The target is a two-component system response regulator from Marinobacter: MDNIQATTPLVLIAEDDPDDRMLIREAFEERCPNCRLRFVQDGEELMAFIGESLSDAQNLSPSVLPDMVLLDLNMPLKDGRESLIELRNIALFEQVPTVVMTTSESDEDKQFCLANGADDYLVKPSSYTKLLDAVESLQPYFLKNTGNH

The starting design is a 92-residue minibinder: SEELLREQEAYVMMLEDRIEELEFSAKAAAEAYRKVLENPTEENRQRFRNKFKQYVEIYKELLKELAEGPTPENRRERRRRAREVYDEKRRQ

Here is the predicted structure of the unmutated complex.
Amino acid sequence: MDNIQATTPLVLIAEDDPDDRMLIREAFEERCPNCRLRFVQDGEELMAFIGESLSDAQNLSPSVLPDMVLLDLNMPLKDGRESLIELRNIALFEQVPTVVMTTSESDEDKQFCLANGADDYLVKPSSYTKLLDAVESLQPYFLKNTGNH
Amino acid sequence: SEELLREQEAYVMMLEDRIEELEFSAKAAAEAYRKVLENPTEENRQRFRNKFKQYVEIYKELLKELAEGPTPENRRERRRRAREVYDEKRRQ
Repeated sequence: MDNIQATTPLVLIAEDDPDDRMLIREAFEERCPNCRLRFVQDGEELMAFIGESLSDAQNLSPSVLPDMVLLDLNMPLKDGRESLIELRNIALFEQVPTVVMTTSESDEDKQFCLANGADDYLVKPSSYTKLLDAVESLQPYFLKNTGNH
Repeated sequence: SEELLREQEAYVMMLEDRIEELEFSAKAAAEAYRKVLENPTEENRQRFRNKFKQYVEIYKELLKELAEGPTPENRRERRRRAREVYDEKRRQ
């Protein structure tokens, strides 16, 4: 069984809307075809994935830490606001860029996320072409090992 | 050719990732059902049904991808449809 290479970017995406998951997946495939994607559908699944990543790191397994977390705010069970705070309290994830991408245009939500350690806050774009541009704009977060500044 | 090899590697990597998603979702559904057995409330039953639906959704998507295969034509059609679906969704 082939393992994912340590140099292959992994983006962890928390999104509960099945249409948005499919559309985001297609956009990433078009602009970053060598990128691994891992989807979780709520904050509880996000924390379960993170728990597995922490266990692997403690056991000196090959890294399964994502190179970026893309986080929606409005999710069932444990929403993105709660998830952001919890994620930022995990030392191993302090260096993992976390970008919020959500439908919320609320200044309150934006300021909350930035104050609680989000590296960026993106409103889901109005067209597919703009979604492709948004995905491209995220590349510096998960492709930082290219040597370009 | 190099391009064909890259496309095959990307397809295998995608398949491995989808199998891992499916396994993770199955564990989430099984855990939700364990909670029903411990405490059979309607809330817990609804949580199980939601997790099971998520598992079935991932399974059906994977079967569709396997049936279509990794051809450039199928990939182009998915991209074209994605554009139409997204733009329509945002016109609302």

All structures and binding effects described here are computed predictions, not experimental measurements.

## Met14Ala, Asp17Asn and Val85Leu

In the starting binder, Met14 grazes the target's Glu29, Asp17 forms a salt bridge with its Arg36, and Val85 rests against its Leu23. With Met14Ala, Asp17Asn and Val85Leu together, predicted engagement with the target intensifies, and this variant becomes the parent sequence.

Asn17 trades the salt bridge for hydrogen bonds to the target's Arg38 and the backbone of Cys35 and Leu37, while Ala14 and Leu85 make only light contact. An amide can both donate and accept hydrogen bonds, which may suit this stretch of backbone, though the three substitutions share the credit.

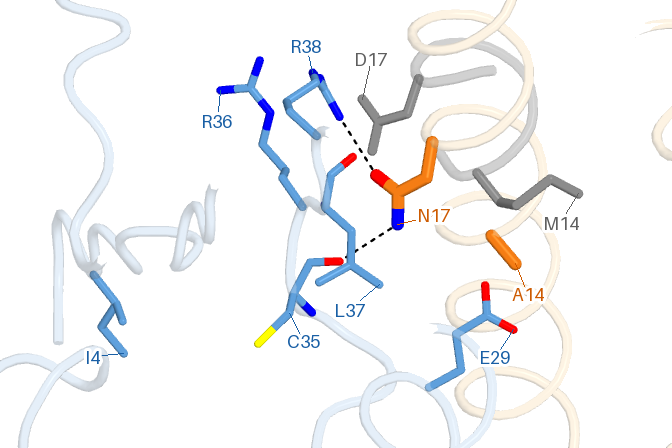
Asp17Asn and Met14Ala near the target's Glu29 and Cys35 to Arg38, with old side chains gray, new ones orange and target residues blue. These views use one predicted model apiece and draw its polar contacts as dashes; some don't hold up in repeat predictions, and the text doesn't count them.

## Ala10Glu, Glu21Asp and Ala82Pro

The binder's Ala10 brushes the target's Pro33, Glu21 pairs with Arg25 and touches Phe39, and Ala82 sits against Glu26 and Tyr128. Combining Ala10Glu, Glu21Asp and Ala82Pro weakens predicted binding.

Glu10 leans on Pro33, Asp21 adds a hydrogen bond to the Phe39 backbone, and Pro82 keeps alanine's neighbors. However, the binder's Arg79 loses its salt bridge to Glu30. Proline distorting the third helix is a plausible cause, but it is not tested alone.

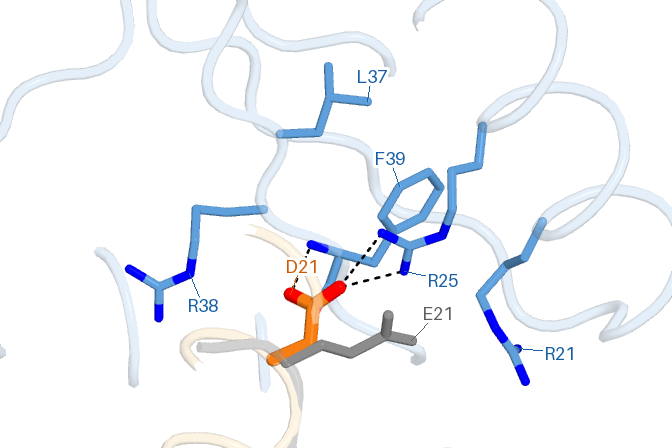
Glu21Asp beside the target's Arg25, Arg38 and Phe39.

## Phe24Tyr, Ala28Val and Asp87Phe

This variant carries Phe24Tyr, Ala28Val and Asp87Phe. In the parent, Phe24 nestles against the target's Val40, Glu45 and Phe49, Ala28 touches Glu45, and Asp87 contacts Ser127 and hydrogen-bonds to the Tyr128 backbone. The modelled interaction suffers badly.

The binder can no longer be placed reliably on the target, so there are no new contacts to interpret, and this variant alone cannot show which substitution is responsible.

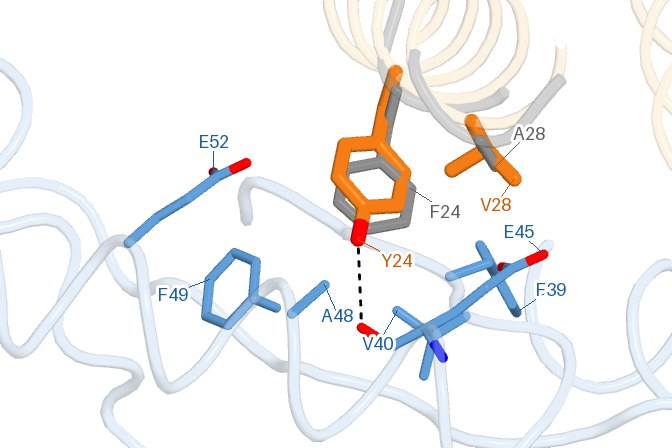
Phe24Tyr and Ala28Val with the target's Val40, Glu45, Ala48 and Phe49.

## Ala14Thr, Asn17Val and Arg18Tyr

Consider Ala14Thr, Asn17Val and Arg18Tyr. The binder's Ala14 skims the target's Glu29, Asn17 makes its backbone hydrogen bonds, and Arg18 lies against the similarly charged Arg25. Relative to the parent sequence, predicted affinity is lowered.

Thr14 and Tyr18 gain hydrogen bonds to Glu29 and Arg25, respectively, and the binder's Glu16 pairs with Arg36. Val17, though, merely touches Arg36. Losing asparagine's hydrogen bonds may outweigh the gains, although the effects cannot be separated.

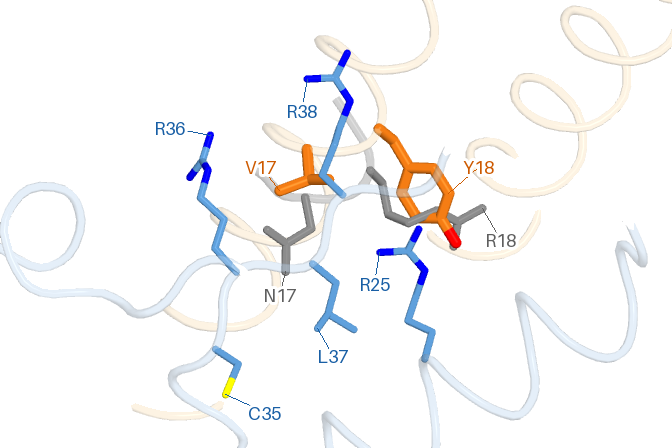
Asn17Val and Arg18Tyr near the target's Arg25 and Cys35 to Arg38.

## Arg18Leu

Arg18Leu removes the binder's positive charge next to the target's Arg25. The variant's engagement likely remains steady, and the parent is kept.

Leu18 only grazes Arg25, which gains a salt bridge with the binder's Glu61. The apparent repulsion between the arginines may cost little to begin with.

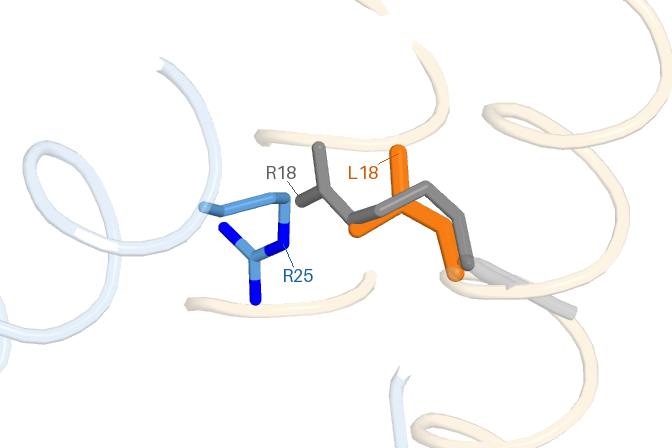
Arg18Leu beside the target's Arg25.

## Ala10Ser

The binder's Ala10 makes glancing contact with the target's Pro33. Ala10Ser leaves predicted binding essentially unchanged.

Ser10 touches Pro33 just as lightly, and its hydroxyl finds no partner on the target, suggesting that either small residue will do.

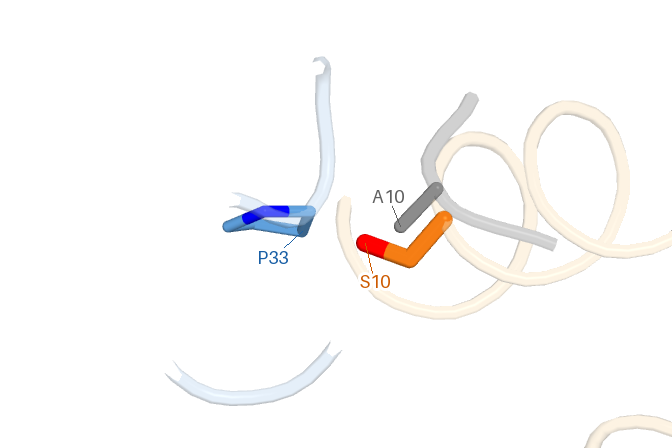
Ala10Ser beside the target's Pro33.

## Asp87Phe

Asp87Phe now appears alone, replacing the binder residue that touches the target's Ser127 and hydrogen-bonds to the Tyr128 backbone. The predicted interaction suffers severely.

Phe87 makes no lasting target contact, and its binder neighbors lose their holds too: Arg83 on Thr129, Lys89 on Asp20 and Arg90 on Ser126. A carboxylate can accept a hydrogen bond from a backbone NH, while a phenyl ring cannot replace it, so Asp87 probably anchors this region. This substitution could by itself account for the large drop seen with Phe24Tyr and Ala28Val.

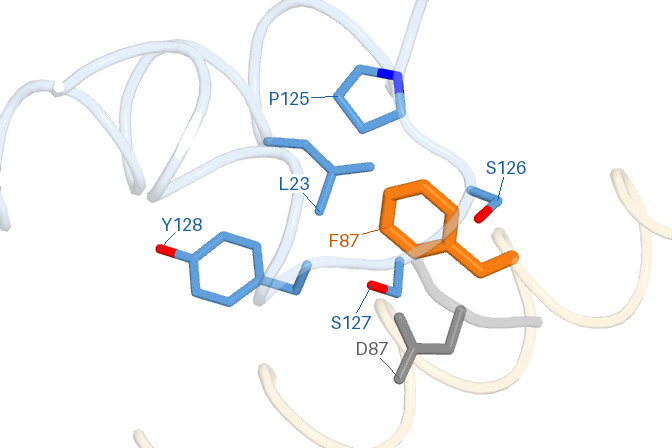
Asp87Phe near the target's Pro125 to Tyr128.

## Ala28Met

Consider Ala28Met, at a binder position where alanine reaches only the target's Glu45. Computed affinity is raised, and this variant becomes the parent sequence.

Met28 keeps the Glu45 contact and extends to Ala48. Its long, flexible side chain probably covers nonpolar surface on this target helix that alanine leaves open.

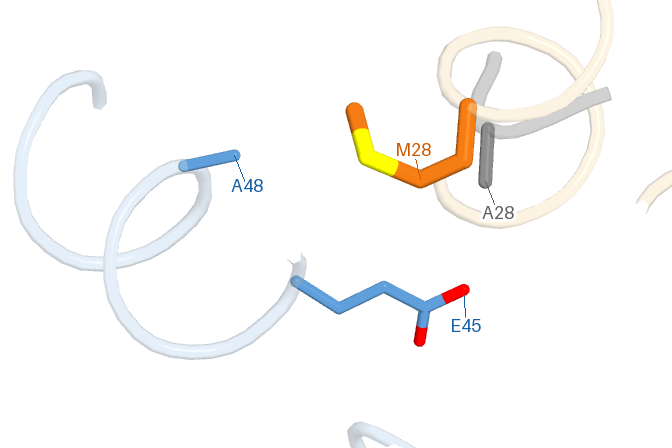
Ala28Met against the target's Glu45 and Ala48.

## Asn50Tyr

Asn50Tyr changes a residue in the binder's second helix that has no persistent target contact. The variant's engagement likely fades.

Tyr50 just reaches the target's Pro76, a slight contact that does not explain the decline.

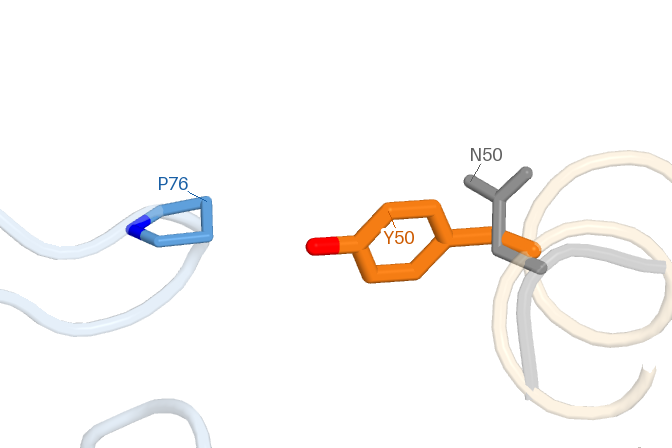
Asn50Tyr near the target's Pro76.

## Met13Phe

The binder's Met13 lies along the target's Asn34, Cys35 and Arg36. Met13Phe is predicted to weaken binding.

Phe13 keeps those neighbors and adds Thr8 and Pro33, so touching more of the target is no guarantee of improvement. A rigid ring may fit this loop less comfortably than methionine does.

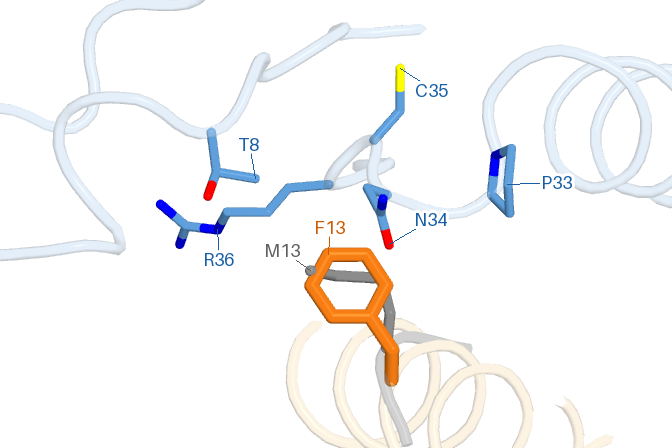
Met13Phe among the target's Thr8 and Pro33 to Arg36.

## Arg79Gln

Arg79Gln neutralizes a binder residue that rests against the target's Glu30 and forms a salt bridge with it. The modelled interaction is essentially unaffected, and the parent stays.

Gln79 keeps the contact without the charge pairing. This salt bridge seems dispensable, perhaps because water competes for both partners.

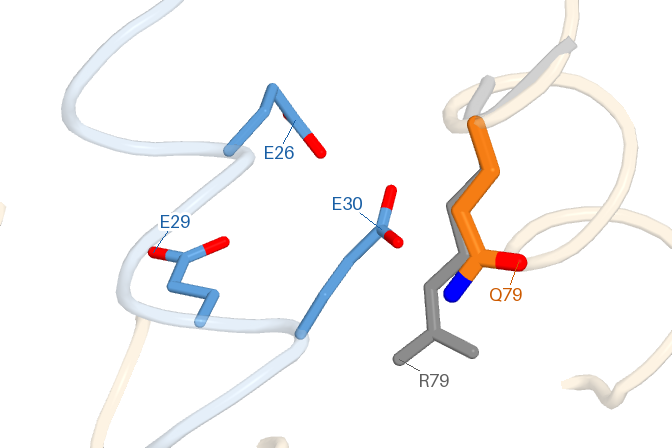
Arg79Gln with the target's Glu26, Glu29 and Glu30.

## Glu20Trp

Consider Glu20Trp, where the binder's glutamate lies against the target's Arg38. Predicted affinity is neither clearly raised nor lowered.

Trp20 retains Arg38 and also reaches Phe49. The added aromatic contact may only offset the loss of a negative charge near the arginine.

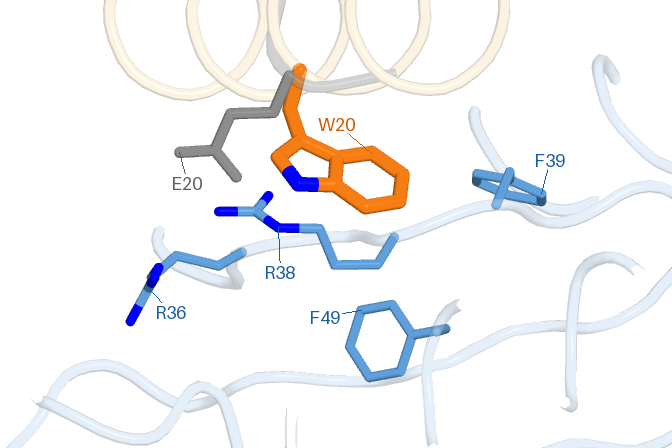
Glu20Trp near the target's Arg36, Arg38, Phe39 and Phe49.

## Met13Phe, Glu57Asn and Arg91Gly

Met13Phe returns alongside Glu57Asn and Arg91Gly. In the parent, Met13 touches the target's Asn34 to Arg36, while Glu57 and Arg91 have no stable target partners. This variant's engagement likely fades.

Phe13 now contacts only Thr8 and Asn34, Asn57 stays unengaged, and Gly91 brushes Ser126. The binder's Lys89 also loses contact with Asp19. The result matches Met13Phe alone, though the other substitutions may contribute.

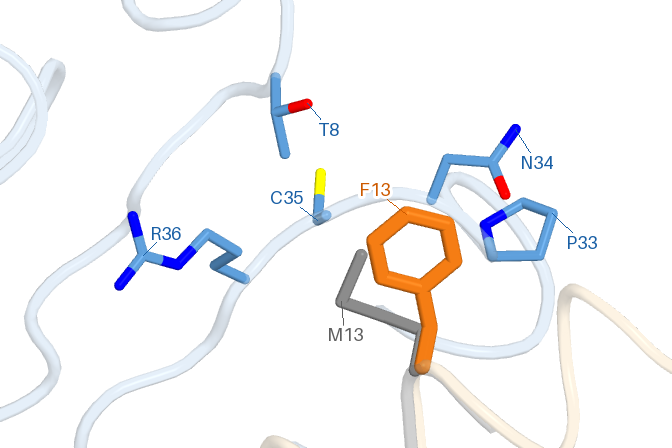
Met13Phe with the target's Thr8 and Pro33 to Arg36.

## Arg18Leu, Gln54Gly and Arg90His

The binder's Arg18 adjoins the target's Arg25, and Gln54 hydrogen-bonds to Gln41. Arg90 pairs with Asp20 and touches Ser126 and the like-charged Lys124. Together, Arg18Leu, Gln54Gly and Arg90His leave computed binding about the same, so none is carried forward.

Leu18 stays against Arg25, Gly54 loses the hydrogen bond, and His90 hydrogen-bonds to Asp20 while keeping Ser126. Elsewhere, the binder's Glu57 gains a salt bridge to the target's Arg21 and a contact with Pro18, and Phe24 reaches Glu52. Gains and losses may cancel.

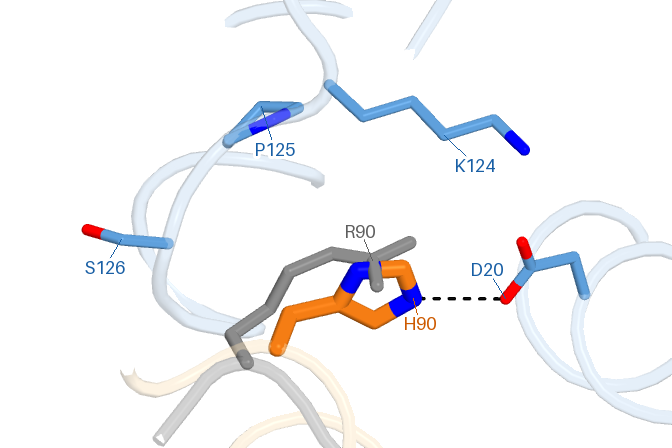
Arg90His near the target's Asp20, Lys124 and Ser126.

## Met13Val

Met13Val shortens the binder side chain that runs along the target's Asn34, Cys35 and Arg36. The predicted interaction is largely unaffected, and the parent is retained.

Val13 touches only Asn34. Taken with the phenylalanine variants, this suggests that position 13 contributes little through its contacts but is sensitive to a bulky ring.

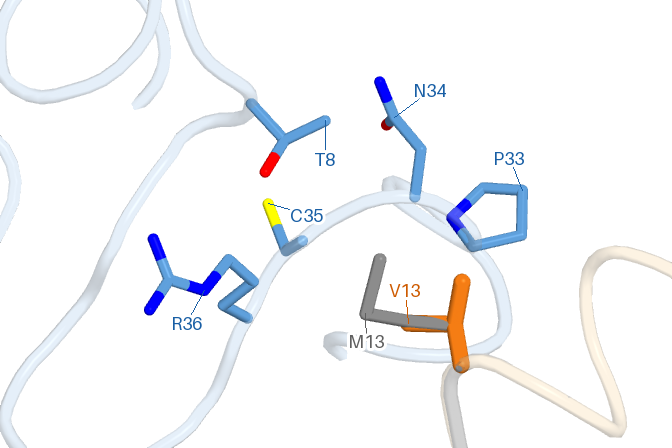
Met13Val with the target's Thr8 and Pro33 to Arg36.

## Phe24His

Consider Phe24His, which replaces the binder ring seated among the target's Val40, Glu45, Ala48 and Phe49. Relative to the parent sequence, expected affinity is lowered.

His24 keeps Val40 and hydrogen-bonds to Glu45, but loses Ala48 and Phe49. A smaller, more polar ring probably covers this mostly hydrophobic patch less well.

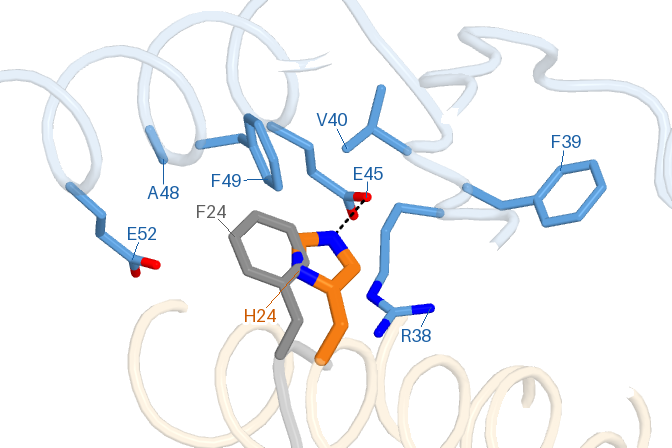
Phe24His among the target's Val40, Glu45, Ala48 and Phe49.

## What the predictions favor

The best design carries Met14Ala, Asp17Asn, Val85Leu and Ala28Met, and its predicted binding is far better than the starting design's: SEELLREQEAYVMALENRIEELEFSAKMAAEAYRKVLENPTEENRQRFRNKFKQYVEIYKELLKELAEGPTPENRRERRRRARELYDEKRRQ

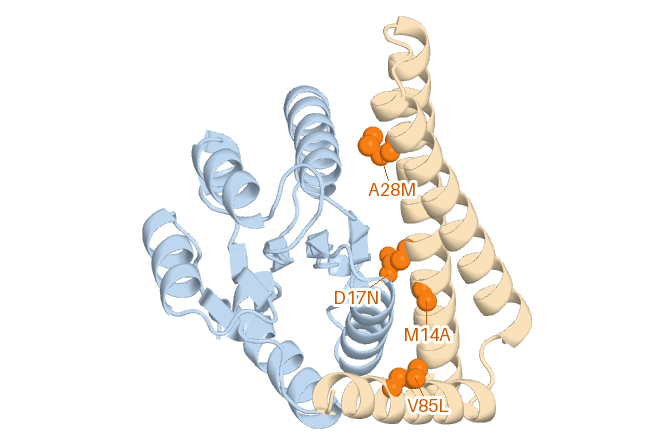
The final complex, with the target pale blue, the binder pale orange and side chains that differ from the start as orange spheres.

On the binder's first helix, the predictions favor hydrophobic side chains facing the target's Val40, Ala48 and Phe49 patch: phenylalanine at 24 and the longer reach of methionine at 28. Asparagine at 17 appears well suited to the backbone of the target's Cys35 and Leu37, although it is only ever changed alongside other residues.

On the third helix, the predictions favor keeping Asp87 to hydrogen-bond with the target's Tyr128 backbone. Beside it, the binder's Tyr86 lies against Leu23, Pro125, Tyr128 and Leu131. That contact is untested, as are the salt bridges from the binder's Lys27, Arg47, Lys51, Arg78 and Lys89 to the target's acidic surface.

Binder positions 10, 18, 20 and 79 tolerate some change without predicted gain. The substitutions to avoid are phenylalanine at 87 above all, then phenylalanine at 13, histidine at 24, tyrosine at 50 and, more tentatively, proline at 82.